# Nanobody edits against an Actinomycetes DUF3644 domain-containing protein

Target, a DUF3644 domain-containing protein from Actinomycetes: MPRESYNVRILRSKAIASLRTGVAAFNGLDDDARTTTVLLHLQHAFEMLLKAILEAKKDAGVFDKRTQKSISLERAINRCQQIGAVKLTDEEAGVIRHLDAMRDAEQHWHLVVDEGLLYHNARTAVTLFDDLLQRVFSENLSDHIPK

Starting nanobody, numbered sequentially along the chain: EVQLLESGGGLVQAGDSLRLSCAASGRFFSNLIMGWFRQAPGKEREFVAAIIWISGIAYYADSVKGRFTISRDNAKNTVYLQMNSLKPEDTAIYYCAALVIYDDDDDGRRRKKEYWGQGTQVTVSS

Computed backbone of the complex, before any changes:
Amino acid sequence: MPRESYNVRILRSKAIASLRTGVAAFNGLDDDARTTTVLLHLQHAFEMLLKAILEAKKDAGVFDKRTQKSISLERAINRCQQIGAVKLTDEEAGVIRHLDAMRDAEQHWHLVVDEGLLYHNARTAVTLFDDLLQRVFSENLSDHIPK
Amino acid sequence: EVQLLESGGGLVQAGDSLRLSCAASGRFFSNLIMGWFRQAPGKEREFVAAIIWISGIAYYADSVKGRFTISRDNAKNTVYLQMNSLKPEDTAIYYCAALVIYDDDDDGRRRKKEYWGQGTQVTVSS
């Protein structure tokens, strides 16, 4: 395995931790905030993962060192589509953007997301997350997530 | 910079159907969500239906499920609300709304912008 920076390891660890939290919330018995928790943590997982990918590929825009602000999810998606070594496709970007839009609709318009719809999108998101982990970091999500 | 133009309101009888349209002009954004809200006299504005533009997935208030259908036409940047089996309690001003979430090019901050139409009256007589 190539050596990776501390920042890449931390961002990837945060991404996996957030994914685990989202999956656990989805499978848990607590219904009070299940949809909110799943959407929040899955979206955050992708934000951290894409930042880890950009840092691993030495993209200069991941963190603004002067302001201490990191790149937004939308900008991270766009940059990952433009880096040939990552090859984030239009379809894959669409999965992430849809998840982000579901979270925004629930947050800003207080829409109730259907359980079946949440199920489908969460499974699709987890599959993509695993694909990106393997594609960029040669890791399998199964090594980090309870079955 | 998004402008919303509603049309299709009117006076109908209970049991009738009516189709509302909302044309959006301006720049289309990847995180565009469009929807319909309504406000009856003396009541708070309430959610009716919404559609996530990129996927076409729709959401409905419980009071309209099975009777109303939201849809989109990508070529015309237009959303529709098909209202079937109308009831007197559906009487309200119907507002088209758009929620646009984007990153500010200058500072990268995530920003939310809501756009609202002027409303169109729907009146359902018994």

All structures are predictions, and every effect reported rests on a computed assessment of the interface rather than on measurement.

## 1. p.Ile54Ser and p.Tyr59Phe

The CDR2 edits p.Ile54Ser and p.Tyr59Phe were computed to be neutral, so the starting design remained the template. Ser54 gave up the isoleucine's contact with target Arg97, while Phe59 lay against target Leu111, Val113 and Leu117 just as tyrosine had. That hydrophobic patch appeared not to need the hydroxyl.

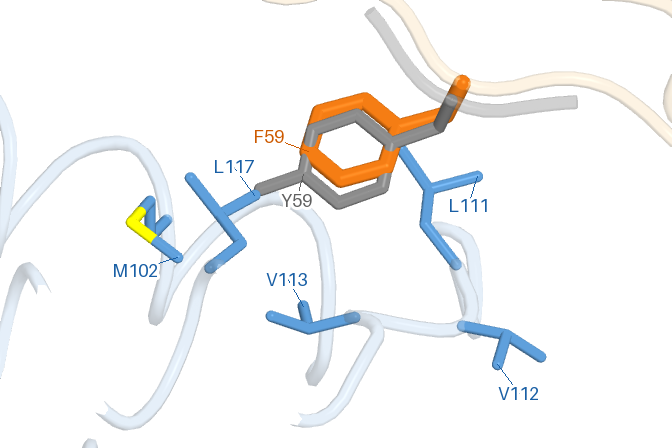
Edit p.Tyr59Phe near target Leu111, Val113 and Leu117, with the old side chain in gray, the new in orange and target residues in blue. Throughout, dashed lines are the polar contacts of just the one model drawn; a bond that most other predictions lack is treated as absent in the text.

## 2. p.Ile33Gly and p.Ser55Thr

Combining p.Ile33Gly in CDR1 with p.Ser55Thr in CDR2 made no appreciable computed difference, and the template stood. Ile33 had rested on target Ala105 and Trp109, whereas glycine only grazed Trp109. Thr55 preserved the serine's hydrogen bond to target His98. A new contact between binder Phe29 and target Glu74 may have helped offset the lost packing.

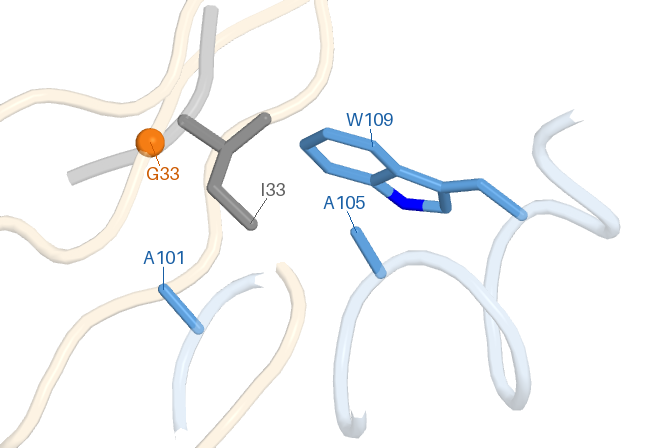
Edit p.Ile33Gly beside target Ala101, Ala105 and Trp109.

## 3. p.Ile33Val and p.Gly35Glu

The mutant carrying p.Ile33Val and p.Gly35Glu, both in CDR1, was computed to be strongly unfavorable and was dropped. It could not be placed reliably on the target. Since even glycine had been tolerated at binder position 33, suspicion fell on Glu35, which probably forced a charged side chain into the tight space beside target Trp109.

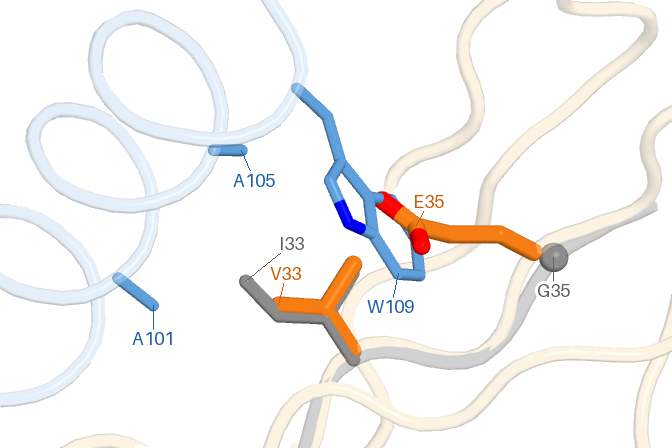
Edits p.Ile33Val and p.Gly35Glu overlaid on the template's pose, with target Ala101, Ala105 and Trp109.

## 4. p.Leu32Ser and p.Leu99His

Together, p.Leu32Ser in CDR1 and p.Leu99His in CDR3 were computed to be favorable, and this mutant became the template. His99 kept the leucine's contacts with target His108 and Trp109 and added a hydrogen bond to target Asp104, which also gained a salt bridge from binder Lys112 while losing one from binder Arg110. Neither residue at binder position 32 held a lasting target contact, although an indirect effect on the loop remained possible.

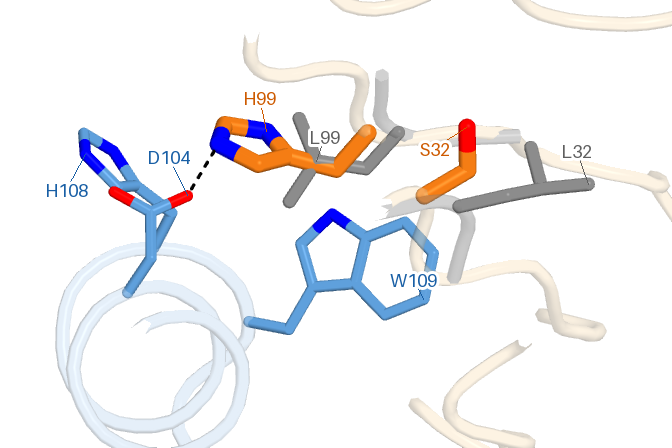
Edits p.Leu99His and p.Leu32Ser, shown with target Asp104, His108 and Trp109.

## 5. p.Ala50Asp and p.Ile52Arg

For the CDR2 pair p.Ala50Asp and p.Ile52Arg, the computed effect was highly unfavorable, and neither was kept. No dependable complex emerged. In the template, Ala50 met target Trp109 and Leu111, and Ile52 covered target His98, Ala101 and Met102. Burying charges against this largely nonpolar surface would likely be costly.

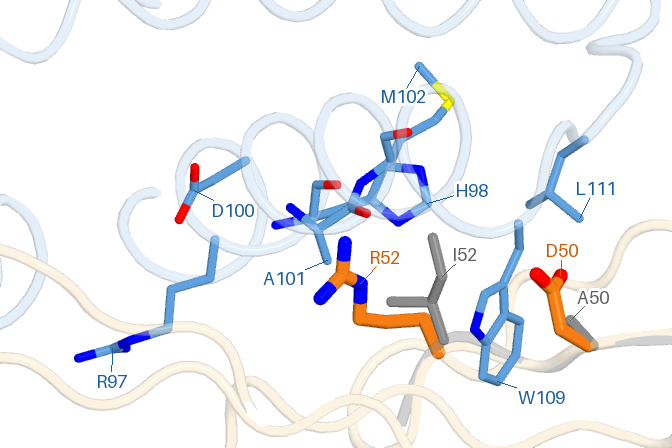
Edits p.Ile52Arg and p.Ala50Asp superposed on the template's pose, near target His98, Ala101, Met102, Trp109 and Leu111.

## 6. p.Tyr59Ile and p.His99Leu

Introducing p.Tyr59Ile with the reversion p.His99Leu was computed to be favorable, giving a new template. Ile59 exchanged the tyrosine's contacts with target Val113 and Leu117 for one with Met102, while keeping Leu111. A compact aliphatic side chain may have fitted better between the methionine and leucine. Leu99 still touched target Asp104, His108 and Trp109, so the histidine's hydrogen bond appeared dispensable.

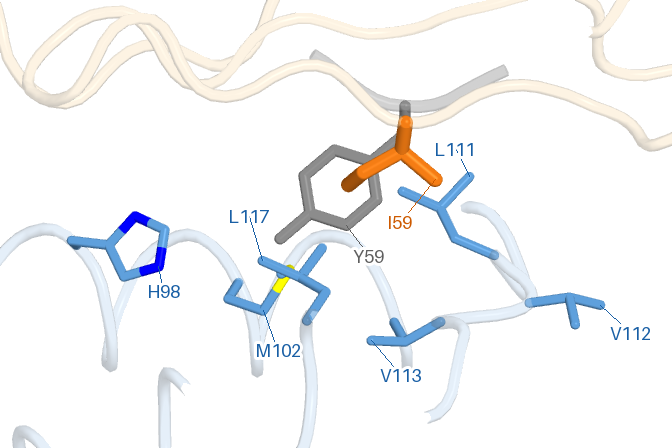
Edit p.Tyr59Ile among target Met102, Leu111, Val113 and Leu117.

## 7. p.Ser30Arg, p.Ile33Val and p.Lys112Val

The CDR1 edits p.Ser30Arg and p.Ile33Val, joined by p.Lys112Val in CDR3, were computed to be strongly favorable, and all entered the template. Where Ser30 had made no stable contact, arginine formed a salt bridge with target Glu74 and lay along target Arg97 despite their like charges. Val33 retained the packing against target Ala101, Ala105 and Trp109.

Val112 stayed against target His108 but lacked the lysine's hydrogen bond to it and salt bridge to target Asp104. Binder Arg110 resumed pairing with that aspartate, and framework Lys65 paired with target Asp114. The rearranged salt bridges plausibly contributed, but no single edit could be credited.

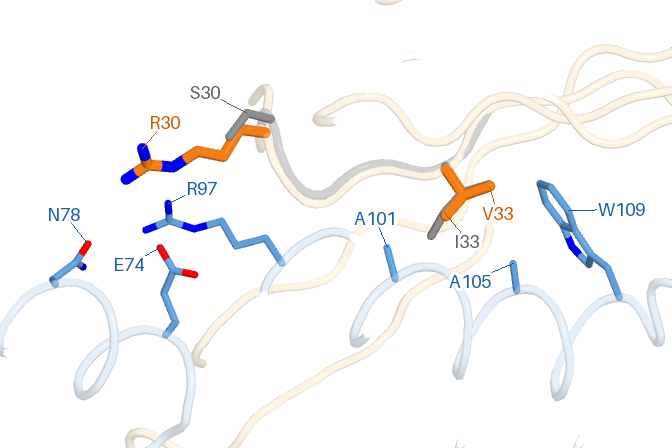
Edits p.Ile33Val and p.Ser30Arg with target Glu74, Arg97, Ala101, Ala105 and Trp109.

## 8. p.Asn31Met and p.Val112Gly

A mutant with p.Asn31Met in CDR1 and p.Val112Gly was computed to be about level with the template, which was retained. Met31 lost the asparagine's hydrogen bond to target Glu74 and its contact with target Arg97. Gly112 replaced side-chain packing against target His108 with a backbone hydrogen bond. Binder Arg30 and Glu114 gained packing against Glu74 and His108, respectively, perhaps compensating.

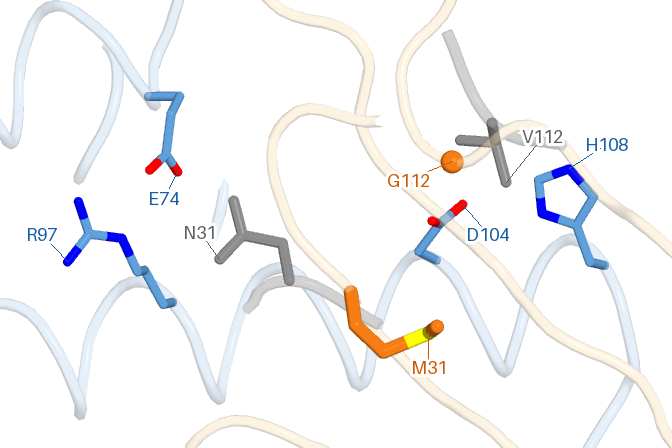
Edits p.Val112Gly and p.Asn31Met with target Glu74, Arg97, Asp104 and His108.

## 9. p.Leu99Asn, p.Ile101Phe and p.Arg110Ile

In CDR3, p.Leu99Asn, p.Ile101Phe and p.Arg110Ile were computed to be markedly unfavorable and were discarded. Asn99 hydrogen-bonded to target Asp104 and kept Trp109 but no longer reached Ala105 or His108. Phe101 added target Asp100 to the isoleucine's partners, Ala101 and Asp104. Ile110 lay by target Ser72 and Glu74, forfeiting the arginine's salt bridges to Asp100 and Asp104, and binder Arg30 lost its bridge to Glu74. The added contacts apparently could not replace the lost charge pairing and packing.

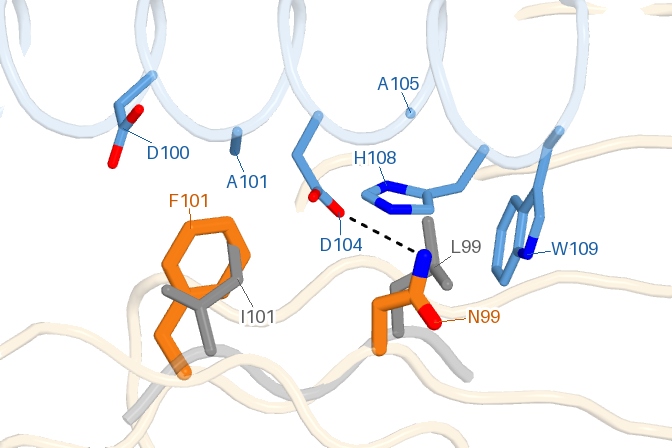
Edits p.Leu99Asn and p.Ile101Phe near target Asp100, Ala101, Asp104, Ala105, His108 and Trp109.

## 10. p.Ile52Leu, p.Ser55Asn and p.Ala97Trp

With p.Ile52Leu and p.Ser55Asn in CDR2 and p.Ala97Trp in CDR3, the computed result was very unfavorable, leaving the template unchanged. The mutant's position on the target was uncertain. Binder Ala97 had sat against target Trp109, where a tryptophan probably lacked room. Disturbing binder Ile52 and Ser55, both in contact with target His98, could also have mattered.

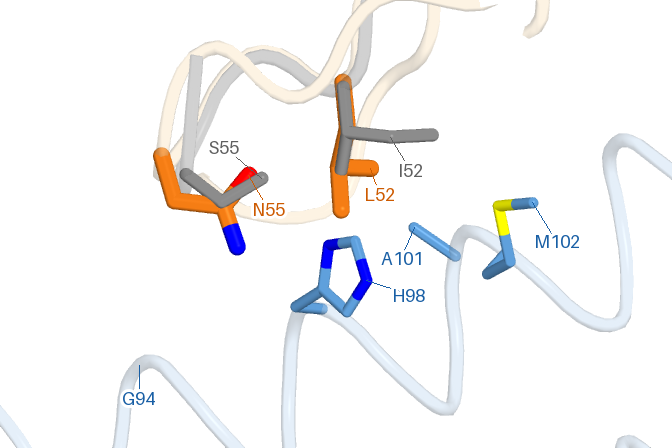
Edits p.Ile52Leu and p.Ser55Asn mapped onto the template's pose, with target Gly94, His98, Ala101 and Met102.

## 11. p.Val33Arg and p.Arg109Lys

Pairing p.Val33Arg with the CDR3 edit p.Arg109Lys was computed to be severely unfavorable, and both were set aside. Prediction gave no trustworthy arrangement of the chains. Lysine conserved the charge of binder Arg109, which had been near target Lys69. Arg33 was the likelier cause, bringing length and charge to a nonpolar site lined by target Ala101, Ala105 and Trp109.

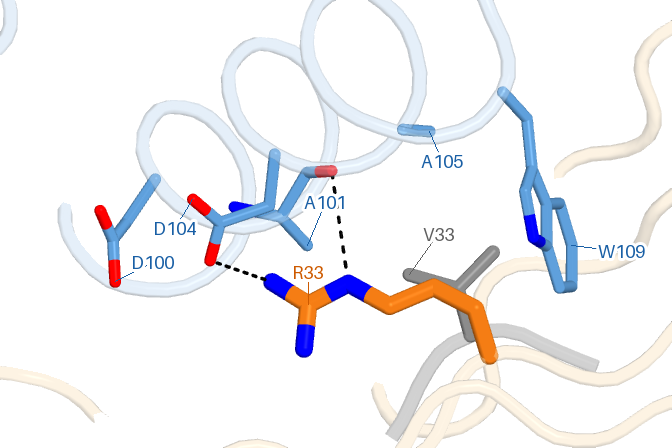
Edit p.Val33Arg with target Ala101, Asp104, Ala105 and Trp109.

## 12. p.Met34Leu and p.Ile52Asn

The edits p.Met34Leu in CDR1 and p.Ile52Asn were computed to be strongly unfavorable and were not adopted. Binder residue 34 had only marginal contact with target Trp109 in either form. Asn52 merely brushed target His98 and Ala101 and lost Met102, while binder Ile54 lost its hold on target Arg97 and His98. The polar replacement seemed to loosen CDR2 from this helix.

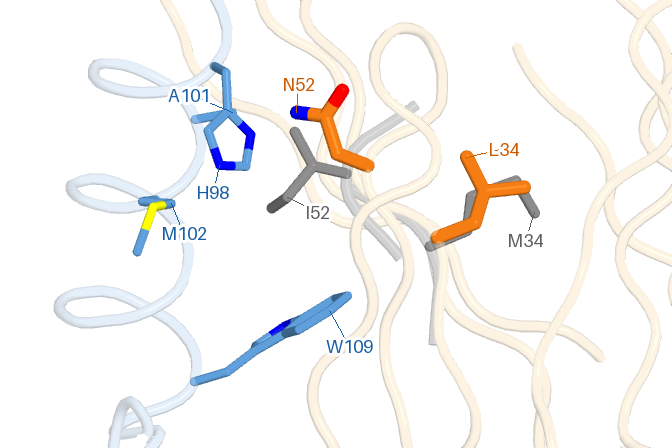
Edits p.Ile52Asn and p.Met34Leu with target His98, Ala101, Met102 and Trp109.

## 13. p.Gly35Ile, p.Gly108Tyr and p.Glu114Asn

Adding p.Gly35Ile alongside the CDR3 edits p.Gly108Tyr and p.Glu114Asn had a large unfavorable computed effect, so the template stayed. Unlike glycine, Ile35 pressed against target Trp109, but binder Val33, Ala50 and Ala97 all lost contact with that ring, suggesting it had been displaced from its pocket. Tyr108 reached target Asp64, Ile71 and Arg75, where glycine had only skimmed Arg66 and Thr67. Binder residue 114 remained peripheral to Trp109.

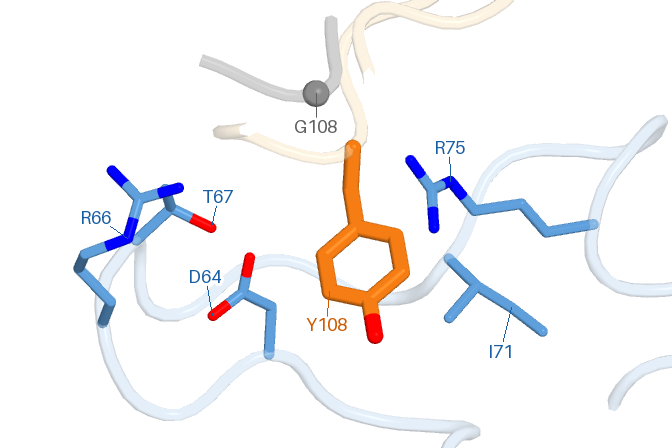
Edit p.Gly108Tyr near target Asp64, Arg66, Thr67, Ile71 and Arg75.

## 14. p.Ile59Trp and p.Asp103Tyr

The combination of p.Ile59Trp and the CDR3 edit p.Asp103Tyr was computed to be unfavorable and was not carried forward. Trp59 kept target Met102 and Leu111, added Ala105 and hydrogen-bonded to the backbone of target Val112. Tyr103 lay against target Ser72 and Leu73 and hydrogen-bonded to Asp100, but surrendered the aspartate's hydrogen bond to Ser72 and salt bridge to target Arg75. That loss, with the broken pairing of binder Lys65 and target Asp114, may have outweighed the gains.

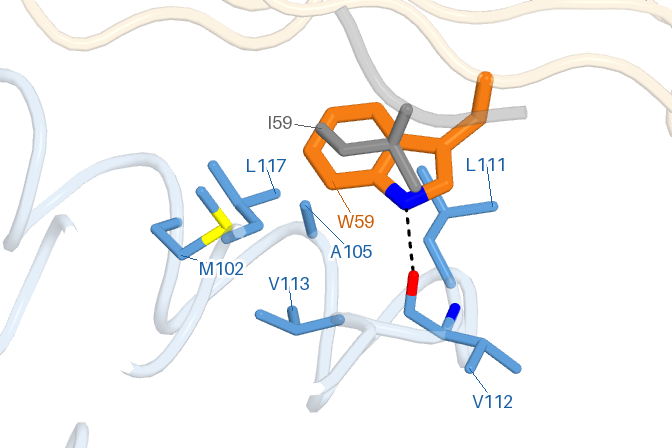
Edit p.Ile59Trp with target Met102, Ala105, Leu111 and Val112.

## 15. p.Ile59Tyr and p.Val112Lys

The reversions p.Ile59Tyr and p.Val112Lys were computed to be highly unfavorable, and the template was kept. Tyr59 added target Val113 and Leu117 to Met102 and Leu111. Lys112 left target His108 and bridged to target Asp104, while binder Arg110 lost that partner and binder Arg30 lost target Glu74. Competition for the aspartate was a possible explanation. At least one of Ile59 and Val112 thus mattered to the template.

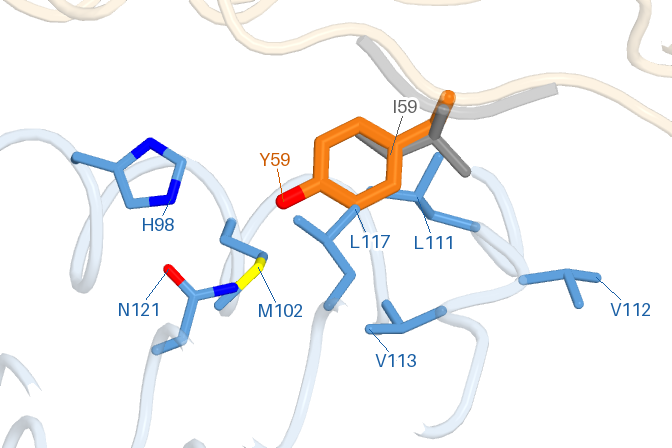
Edit p.Ile59Tyr beside target Met102, Leu111, Val113 and Leu117.

## 16. p.Leu99Phe and p.Arg110Lys

Making p.Leu99Phe and p.Arg110Lys together was computed to be unfavorable, so neither was retained. Phe99 added target Asp104 to the leucine's contacts with Ala105, His108 and Trp109, and Lys110 preserved the salt bridges to target Asp100 and Asp104. These contacts did not explain the decline, although binder Ile52 lost target Ala101 and binder Val112 lost target His108, hinting at a shifted fit.

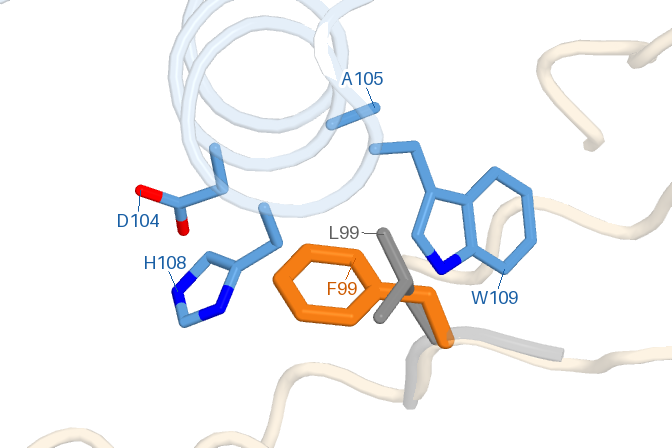
Edit p.Leu99Phe with target Asp104, Ala105, His108 and Trp109.

## 17. p.Ile54Val and p.Ile101Thr

The edits p.Ile54Val and p.Ile101Thr were computed to be essentially neutral, and the template was not replaced. Val54 maintained contact with target Arg97 and His98. Thr101 traded packing against target Ala101 and Asp104 for a hydrogen bond to Asp104, an apparently even exchange at a partly polar site.

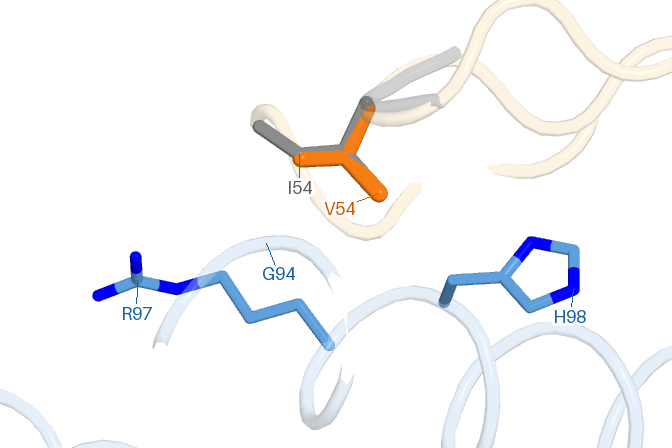
Edit p.Ile54Val near target Gly94, Arg97 and His98.

## Final design and the target's preferences

The best design was mutant 7, which carried p.Ser30Arg, p.Leu32Ser, p.Ile33Val, p.Tyr59Ile and p.Lys112Val. It was computed to be far more favorable than the start, with a confidently predicted interface.

Final sequence: EVQLLESGGGLVQAGDSLRLSCAASGRFFRNSVMGWFRQAPGKEREFVAAIIWISGIAIYADSVKGRFTISRDNAKNTVYLQMNSLKPEDTAIYYCAALVIYDDDDDGRRRVKEYWGQGTQVTVSS

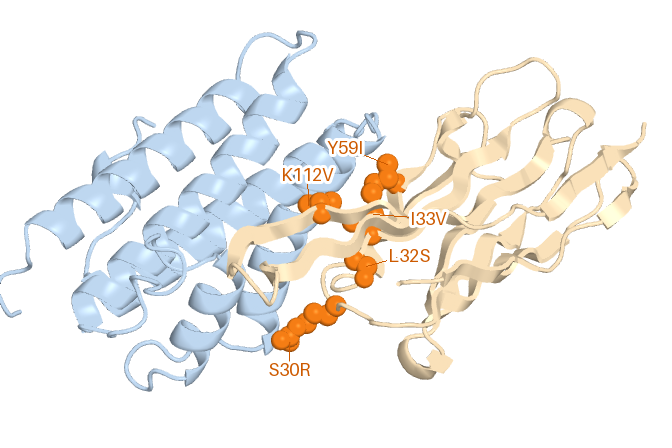
The whole final complex, with the target in pale blue, the binder in pale orange and side chains differing from the start as orange spheres.

The predictions favored a nonpolar pocket around target Trp109, formed by binder Val33, Phe37, Ala50, Ala97 and Leu99, with Gly35 leaving room for the ring. They also favored Ile52 against target His98, Ala101 and Met102, and a compact aliphatic residue at binder position 59 against Met102 and Leu111, which binder Phe47 also contacted. Around this core, the preferred design matched charges: binder Arg30 with target Glu74, Arg110 with target Asp100 and Asp104, Asp103 with target Arg75, and Lys65 with target Asp114. Binder positions 31, 54 and 101 appeared tolerant, and position 112 suited a small uncharged residue.

Because edits were always combined, individual effects remained inferences. The predictions nevertheless argued against charge at binder positions 33 and 50, added bulk at 35 and 97, replacement of Ile52, and trading salt bridges for larger side chains that simply touched more of the target.